The target is an HPt domain-containing protein from the Bacteroidota/Chlorobiota group.

Target sequence: MKTPYNYKFINTEYLYGVSENNDFLKKIFSLFKEQVQTLKKELPEFLNTKNYEDLAELIHKAKSSISIFGMTEQAESLKLLEKDIRNSLNPETYKDRIFDFISDCENAVSEIKILENTLS

Starting nanobody, numbered sequentially along its chain: EVQLQASGGGLVQAGGSLRLSCAASGSTLLVFGMAWYRQSPGKERELVAKSSYGSTEYADSVKGRFTISNDAAKNTVDLQMNSLKPEDTAVYYCNAEVAIVIGSWLTQEDVWGQGTQVTVSS

Computed backbone of the complex, before any changes:
Amino acid sequence: MKTPYNYKFINTEYLYGVSENNDFLKKIFSLFKEQVQTLKKELPEFLNTKNYEDLAELIHKAKSSISIFGMTEQAESLKLLEKDIRNSLNPETYKDRIFDFISDCENAVSEIKILENTLS
Amino acid sequence: EVQLQASGGGLVQAGGSLRLSCAASGSTLLVFGMAWYRQSPGKERELVAKSSYGSTEYADSVKGRFTISNDAAKNTVDLQMNSLKPEDTAVYYCNAEVAIVIGSWLTQEDVWGQGTQVTVSS
Repeated sequence: MKTPYNYKFINTEYLYGVSENNDFLKKIFSLFKEQVQTLKKELPEFLNTKNYEDLAELIHKAKSSISIFGMTEQAESLKLLEKDIRNSLNPETYKDRIFDFISDCENAVSEIKILENTLS
Repeated sequence: EVQLQASGGGLVQAGGSLRLSCAASGSTLLVFGMAWYRQSPGKERELVAKSSYGSTEYADSVKGRFTISNDAAKNTVDLQMNSLKPEDTAVYYCNAEVAIVIGSWLTQEDVWGQGTQVTVSS
């Protein structure tokens, strides 16, 4: 008697075509969890030290990684944030946008853990 | 370091057939889908056929004449082209959407093969 979960952050339809190998899926999930830990540590550090070049580059990498999980709204938000940072626009908005993104990543990890429990 | 190798182009008379093949190799965690695009001189590159996520998609101009097929075990995709017309003359490019690791990062990338010429004579 299992209740289906309503995934709000990851897109399980994107992952459907790749679910033929649960070991590969678990490896992809493990890599993403590690990357979220890196983002939680380094995004605030680069922001606080005003290292905008490395901040923009890390955001660019994060955008590519979350796209694998179909997180299209977050990817669009990161695209706009990266553009602002590289053009020195709206710096007073960066903190909230970065921490909102980190929160979304933590929620995505929680959904990934739920999805992992449905895999044999 | 993902590479796509395309083959099978050539010259054929109108009404004839060709089969294109493309294989992905290198350090790849997962191939989400593979596709064929084409580009005629003076035109933009256009999608011809795509196989991804357990589904297929065709450009309207090739429906019923072209068939895409894949072999997931070999990471290959073929395009069977039947009833060829002079309008099908183009350079055909294969494309793969992959998840790979670059610099310790899980990354989604589009990878492109070198083109193969298909020429359909009247």

All structures and binding effects here come from computation, not from measurement.

## Candidate 1

Does binding survive arginine in place of the binder's Leu30 and methionine in place of Trp105?

Result: No, it is predicted to weaken. In the starting design, our reference, Leu30 in CDR1 rests on the target's Val18, and Trp105 in CDR3 lies against its Gln35, Leu39, Leu58 and Lys61. The candidate has no reliable pose. Either the added charge or the lost ring could be responsible, and neither edit is kept.

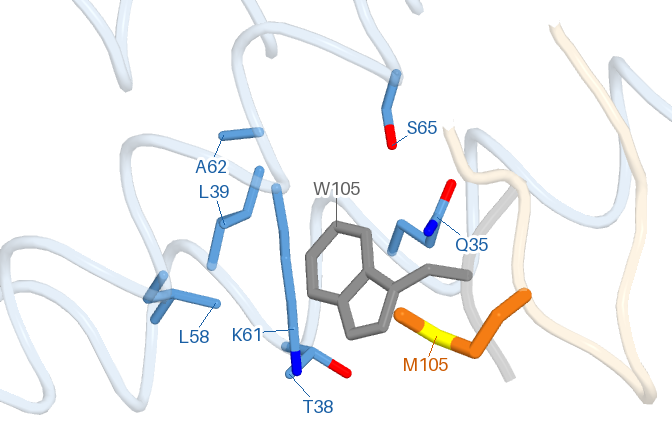
Methionine in place of Trp105 near the target's Gln35, Leu58 and Lys61, with the old side chain gray, the new one orange and target residues blue. The close-ups each come from a single predicted structure, whose polar contacts are dashed; only those that persist from model to model count as bonds in the text.

## Candidate 2

Do proline in place of Thr28, phenylalanine in place of Leu29, tryptophan in place of Thr107 and arginine in place of Gln108 compromise binding?

Result: No, they are a predicted improvement and become the reference. In CDR3, Thr107 only grazed the target, whereas Trp107 covers its His60, Lys61 and Ser64. Arg108 preserves a backbone hydrogen bond to target Ser64 and contact with Ile68, adding packing on Ser67 and a hydrogen bond to its backbone. The two CDR1 edits change little contact. The larger CDR3 footprint plausibly helps, though no edit is isolated.

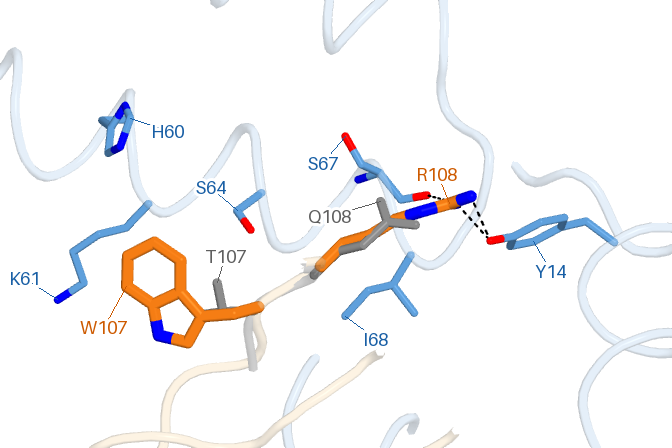
Trp107 and Arg108 in place of threonine and glutamine, beside the target's His60, Lys61, Ser64 and Ser67.

## Candidate 3

What does aspartate in place of Glu97, in CDR3, do to the interaction?

Result: It tightens the modelled interaction and is carried forward. The side chain shortens but keeps its charge. Neither version touches the target consistently, so contacts do not explain the gain.

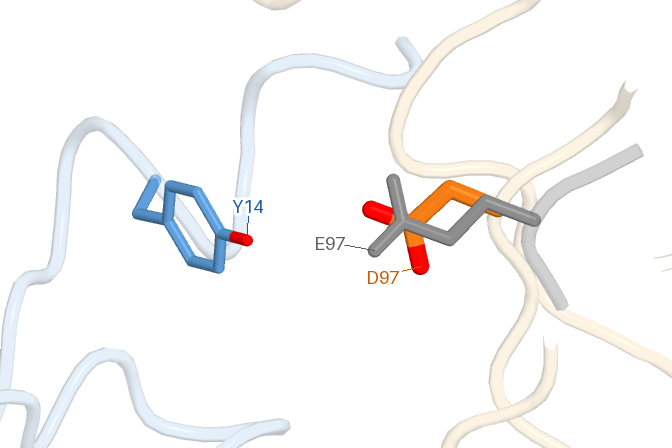
Aspartate in place of Glu97, with the target's Tyr14.

## Candidate 4

Does binding survive glycine in place of Leu30?

Result: No, predicted binding weakens sharply, and leucine stays. In the reference it nestles among the target's Val18, Phe24, Leu25 and Ile28, while glycine only brushes Phe24. The binder's Phe29 picks up nearby contacts, but Pro28, Ala99 and Val101 each lose one. Removing the side chain probably leaves this hydrophobic patch poorly filled.

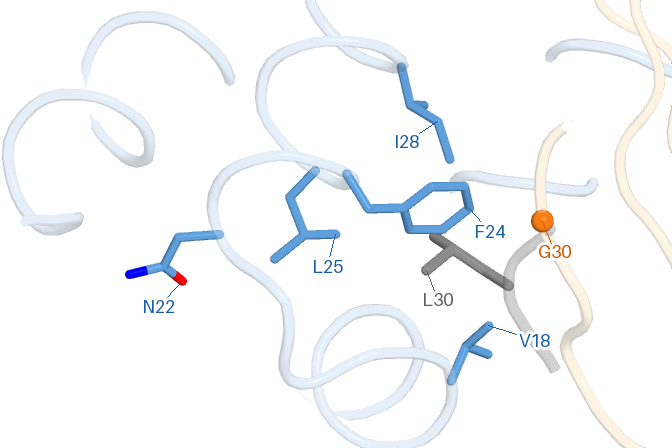
Glycine in place of Leu30, facing the target's Val18, Phe24, Leu25 and Ile28.

## Candidate 5

Does serine in place of Ala99, in CDR3, compromise binding?

Result: Yes, the predicted loss is large, and the edit is dropped. Alanine's methyl group sits against the target's Ile68, and with serine no dependable pose emerges. A hydroxyl may be costly to bury against that nonpolar side chain.

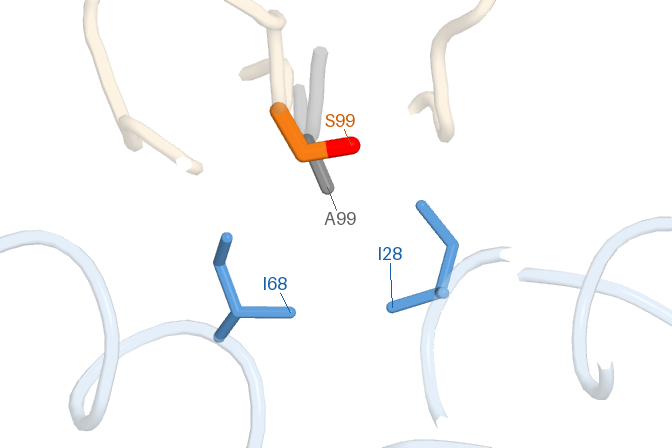
Serine in place of Ala99, near the target's Ile28 and Ile68.

## Candidate 6

What does arginine in place of Gly54, in CDR2, do to the interaction?

Result: It is predicted to tighten it, giving a new reference. Glycine made no lasting contact, but arginine forms a salt bridge with the target's Glu13. This charge pairing apparently outweighs the loss of contact between binder Leu106 and target Ile68.

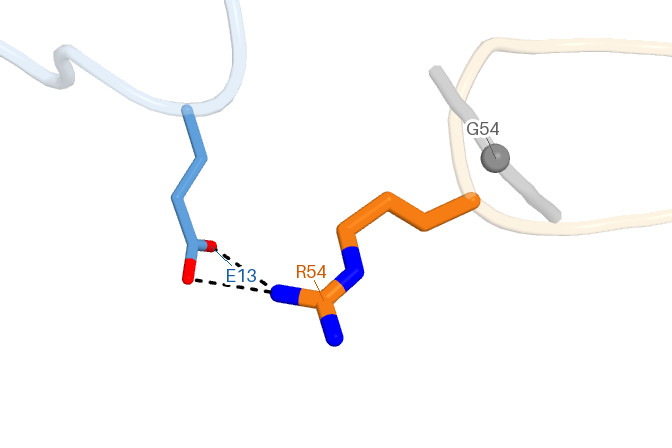
Arginine in place of Gly54, with the target's Glu13.

## Candidate 7

Does binding survive threonine in place of Asp97 and aspartate in place of Leu106, both in CDR3?

Result: No, it weakens greatly in the prediction, and both edits are discarded. Asp97 had no stable target contact. Leu106, however, lay against the target's Ile28, Leu31, Phe32, Gln35 and Ser65, with its backbone hydrogen bonded to the last two. The candidate's pose is uncertain. A charge in this largely hydrophobic pocket is the likelier cause, though the edits are not separated.

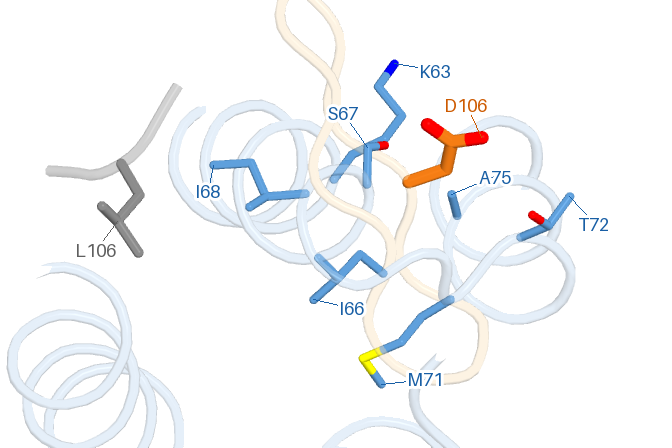
Aspartate in place of Leu106, with the candidate laid onto the reference pose and the target's Ile66, Ser67 and Ile68 drawn.

## Candidate 8

Do isoleucine in place of Val101 and glycine in place of Ser104, both in CDR3, compromise binding?

Result: No, computed binding improves, and both join the reference. Isoleucine meets the target's Phe24 and Leu31 as valine did, while position 104 still only skims Leu31 and Gln35. The binder's Leu106 regains target Ile68. Fuller packing or an easier loop turn could contribute, but neither edit can be credited alone.

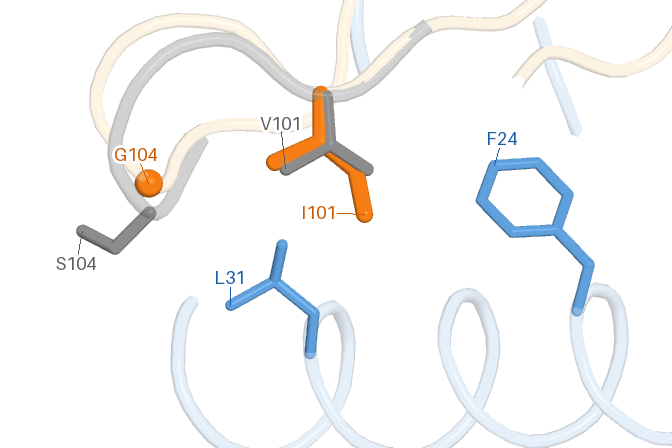
Ile101 and Gly104 in place of valine and serine, near the target's Phe24 and Leu31.

## Candidate 9

What do serine in place of Pro28 and threonine in place of Trp107 do to the interaction?

Result: They are expected to loosen it severely, so the reference stands. Serine touches the target's Phe24 just as proline now does. Threonine gives up the ring's coverage of target His60, Lys61 and Ser64, and the binder's Trp105 and Leu106 lose hydrogen bonds. Trp107 may brace its neighbors, although losing proline's rigidity could also matter.

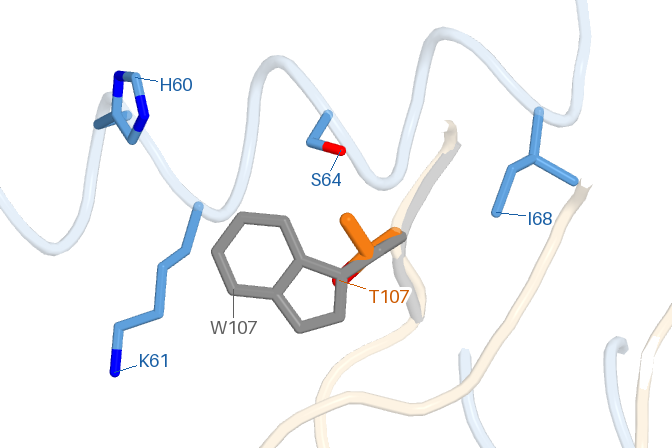
Threonine in place of Trp107, beside the target's His60, Lys61 and Ser64.

## Candidate 10

Does binding survive glutamate in place of Phe29, isoleucine in place of Leu30, threonine in place of Val31 and serine in place of Tyr53?

Result: No, predicted binding falls steeply, and none is kept. Leu30 fitted against the target's Val18, Ser19, Phe24 and Ile28, and Tyr53 in CDR2 against its Glu13 and Gly17. Phe29 and Val31 made only glancing contact. With no trustworthy pose, the damage could come from isoleucine's different branching, the lost rings or the added charge.

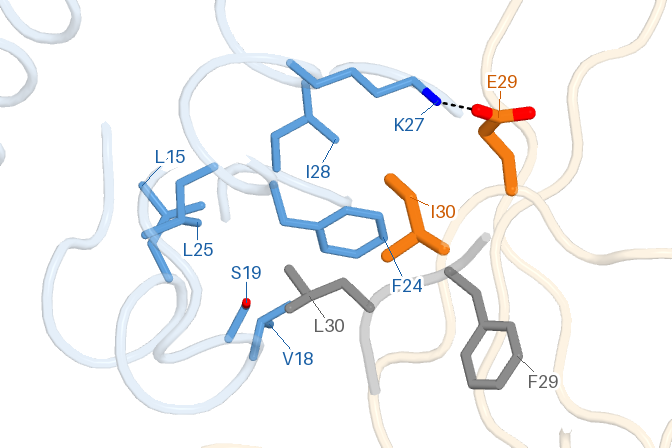
Glu29 and Ile30 in place of phenylalanine and leucine, near the target's Val18, Phe24 and Ile28.

## Candidate 11

Do tyrosine in place of Leu30 and glutamate in place of Trp105 compromise binding?

Result: Yes, heavily according to the prediction, so both are dropped. Tyr30 hydrogen bonds to the target backbone at Gly17 and Val18 but loses Ser19 and Ile28. Glu105 forms a salt bridge with target Lys61, surrendering tryptophan's packing on Gln35 and Leu58 and its hydrogen bonds to Ser65 and the Lys61 backbone. The new polar bonds seem a poor exchange for what is lost.

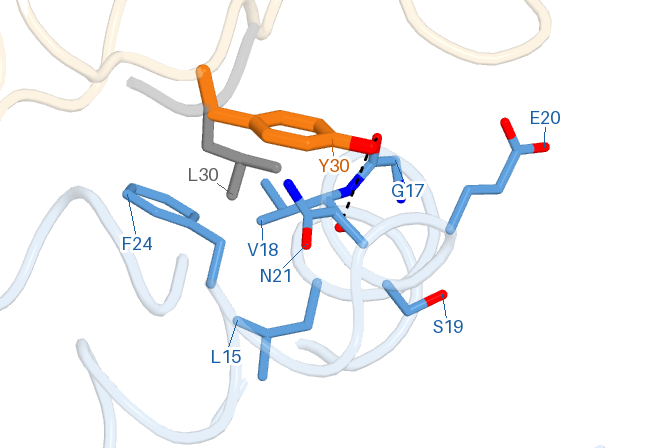
Tyrosine in place of Leu30, near the target's Gly17, Val18 and Phe24.

## Candidate 12

What does threonine in place of Val31, on its own, do to the interaction?

Result: Nothing notable; the modelled interaction holds, and the reference retains valine. These similarly shaped CDR1 side chains both just graze the target's Val18. This edit alone is therefore unlikely to explain candidate 10.

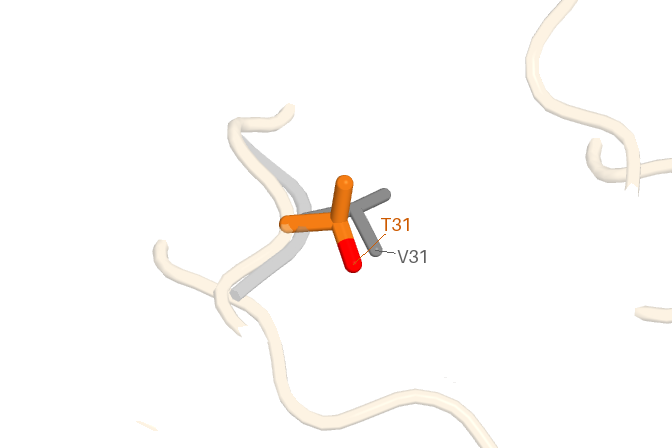
Threonine in place of Val31, with no target residue close enough to draw.

## Candidate 13

Does binding survive phenylalanine in place of Arg108?

Result: No, it is predicted to weaken greatly, and arginine stays. The ring keeps the contacts with target Ser64, Ser67 and Ile68 and adds Tyr14, but cannot hydrogen bond to the Ser67 backbone. The binder's Leu106 also loses target Phe32 and Gln35. Arginine's polar tip may help seat the whole loop.

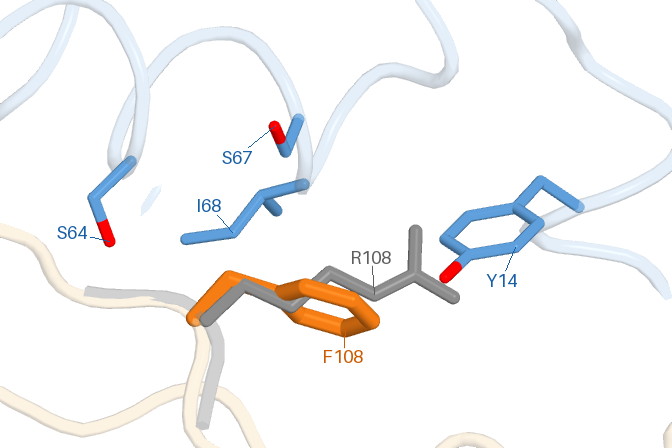
Phenylalanine in place of Arg108, among the target's Tyr14, Ser64, Ser67 and Ile68.

## Candidate 14

Does alanine in place of the binder's Phe32, in CDR1, compromise binding?

Result: Yes, the computed loss is large, and the edit is rejected. The ring spans the target's Tyr14, Val18 and Ile68, while alanine reaches only Tyr14. A new hydrogen bond from binder Asp97 to that tyrosine apparently cannot replace the hydrophobic bridge.

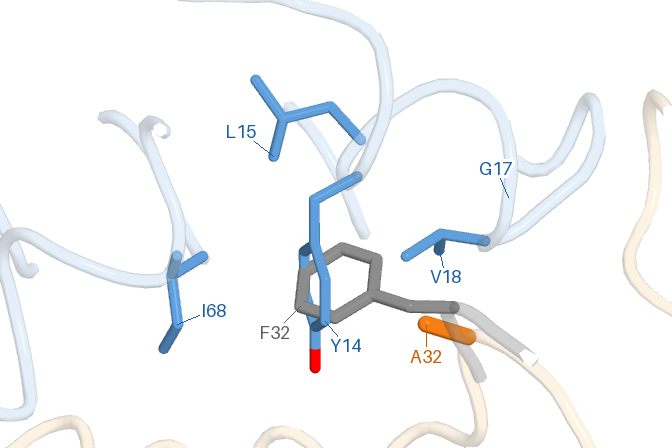
Alanine in place of the binder's Phe32, near the target's Tyr14, Val18 and Ile68.

## Candidate 15

What do valine in place of Leu30, aspartate in place of Phe32, lysine in place of Tyr53 and phenylalanine in place of Ile101 do to the interaction?

Result: They loosen it drastically in the prediction, and none is retained. All four original side chains pressed against the target, and no convincing pose remains. Aspartate facing the target's nonpolar Val18 and Ile68 is one suspect, but any of the edits could contribute.

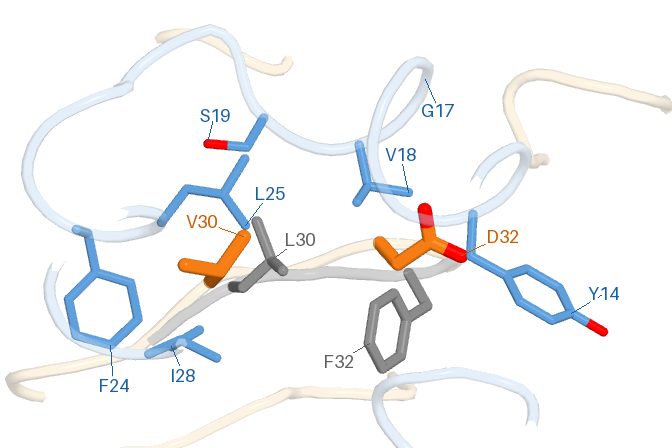
Val30 and Asp32 in place of leucine and phenylalanine, laid onto the reference pose near the target's Tyr14, Val18 and Phe24.

## What the predictions favor

Candidate 8 is the best overall, with a confidently modelled interface and far better predicted binding than the start. It carries the edits Pro28, Phe29, Arg54, Asp97, Ile101, Gly104, Trp107 and Arg108.

Final sequence: EVQLQASGGGLVQAGGSLRLSCAASGSPFLVFGMAWYRQSPGKERELVAKSSYRSTEYADSVKGRFTISNDAAKNTVDLQMNSLKPEDTAVYYCNADVAIIIGGWLWREDVWGQGTQVTVSS

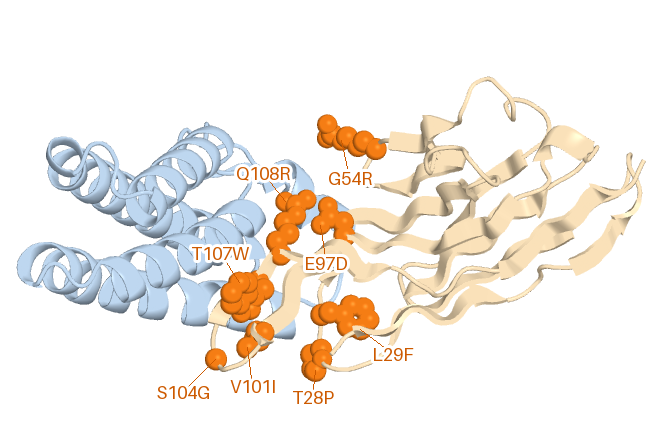
The final complex, with the target pale blue, the binder pale orange and side chains that differ from the start as orange spheres.

The predictions favor a well-fitted hydrophobic center. The binder's Leu30 and Phe32 cover the target around Val18, Ala99 offers a small nonpolar group to Ile68, and Ile101 and Leu106 pack around Leu31. Broad rings at binder positions 105 and 107 suit the helix bearing target Lys61, though their edits are tested only in combination.

Charge is favored where it has a partner: binder Arg54 with target Glu13, and Arg108 with the target's Ser67 backbone. Aspartate is preferred over glutamate at binder position 97, for unclear reasons, and position 31 tolerates threonine. Avoid stripping the side chains at binder positions 30 and 32, putting polar groups into the hydrophobic center, or trading broad packing for a lone salt bridge.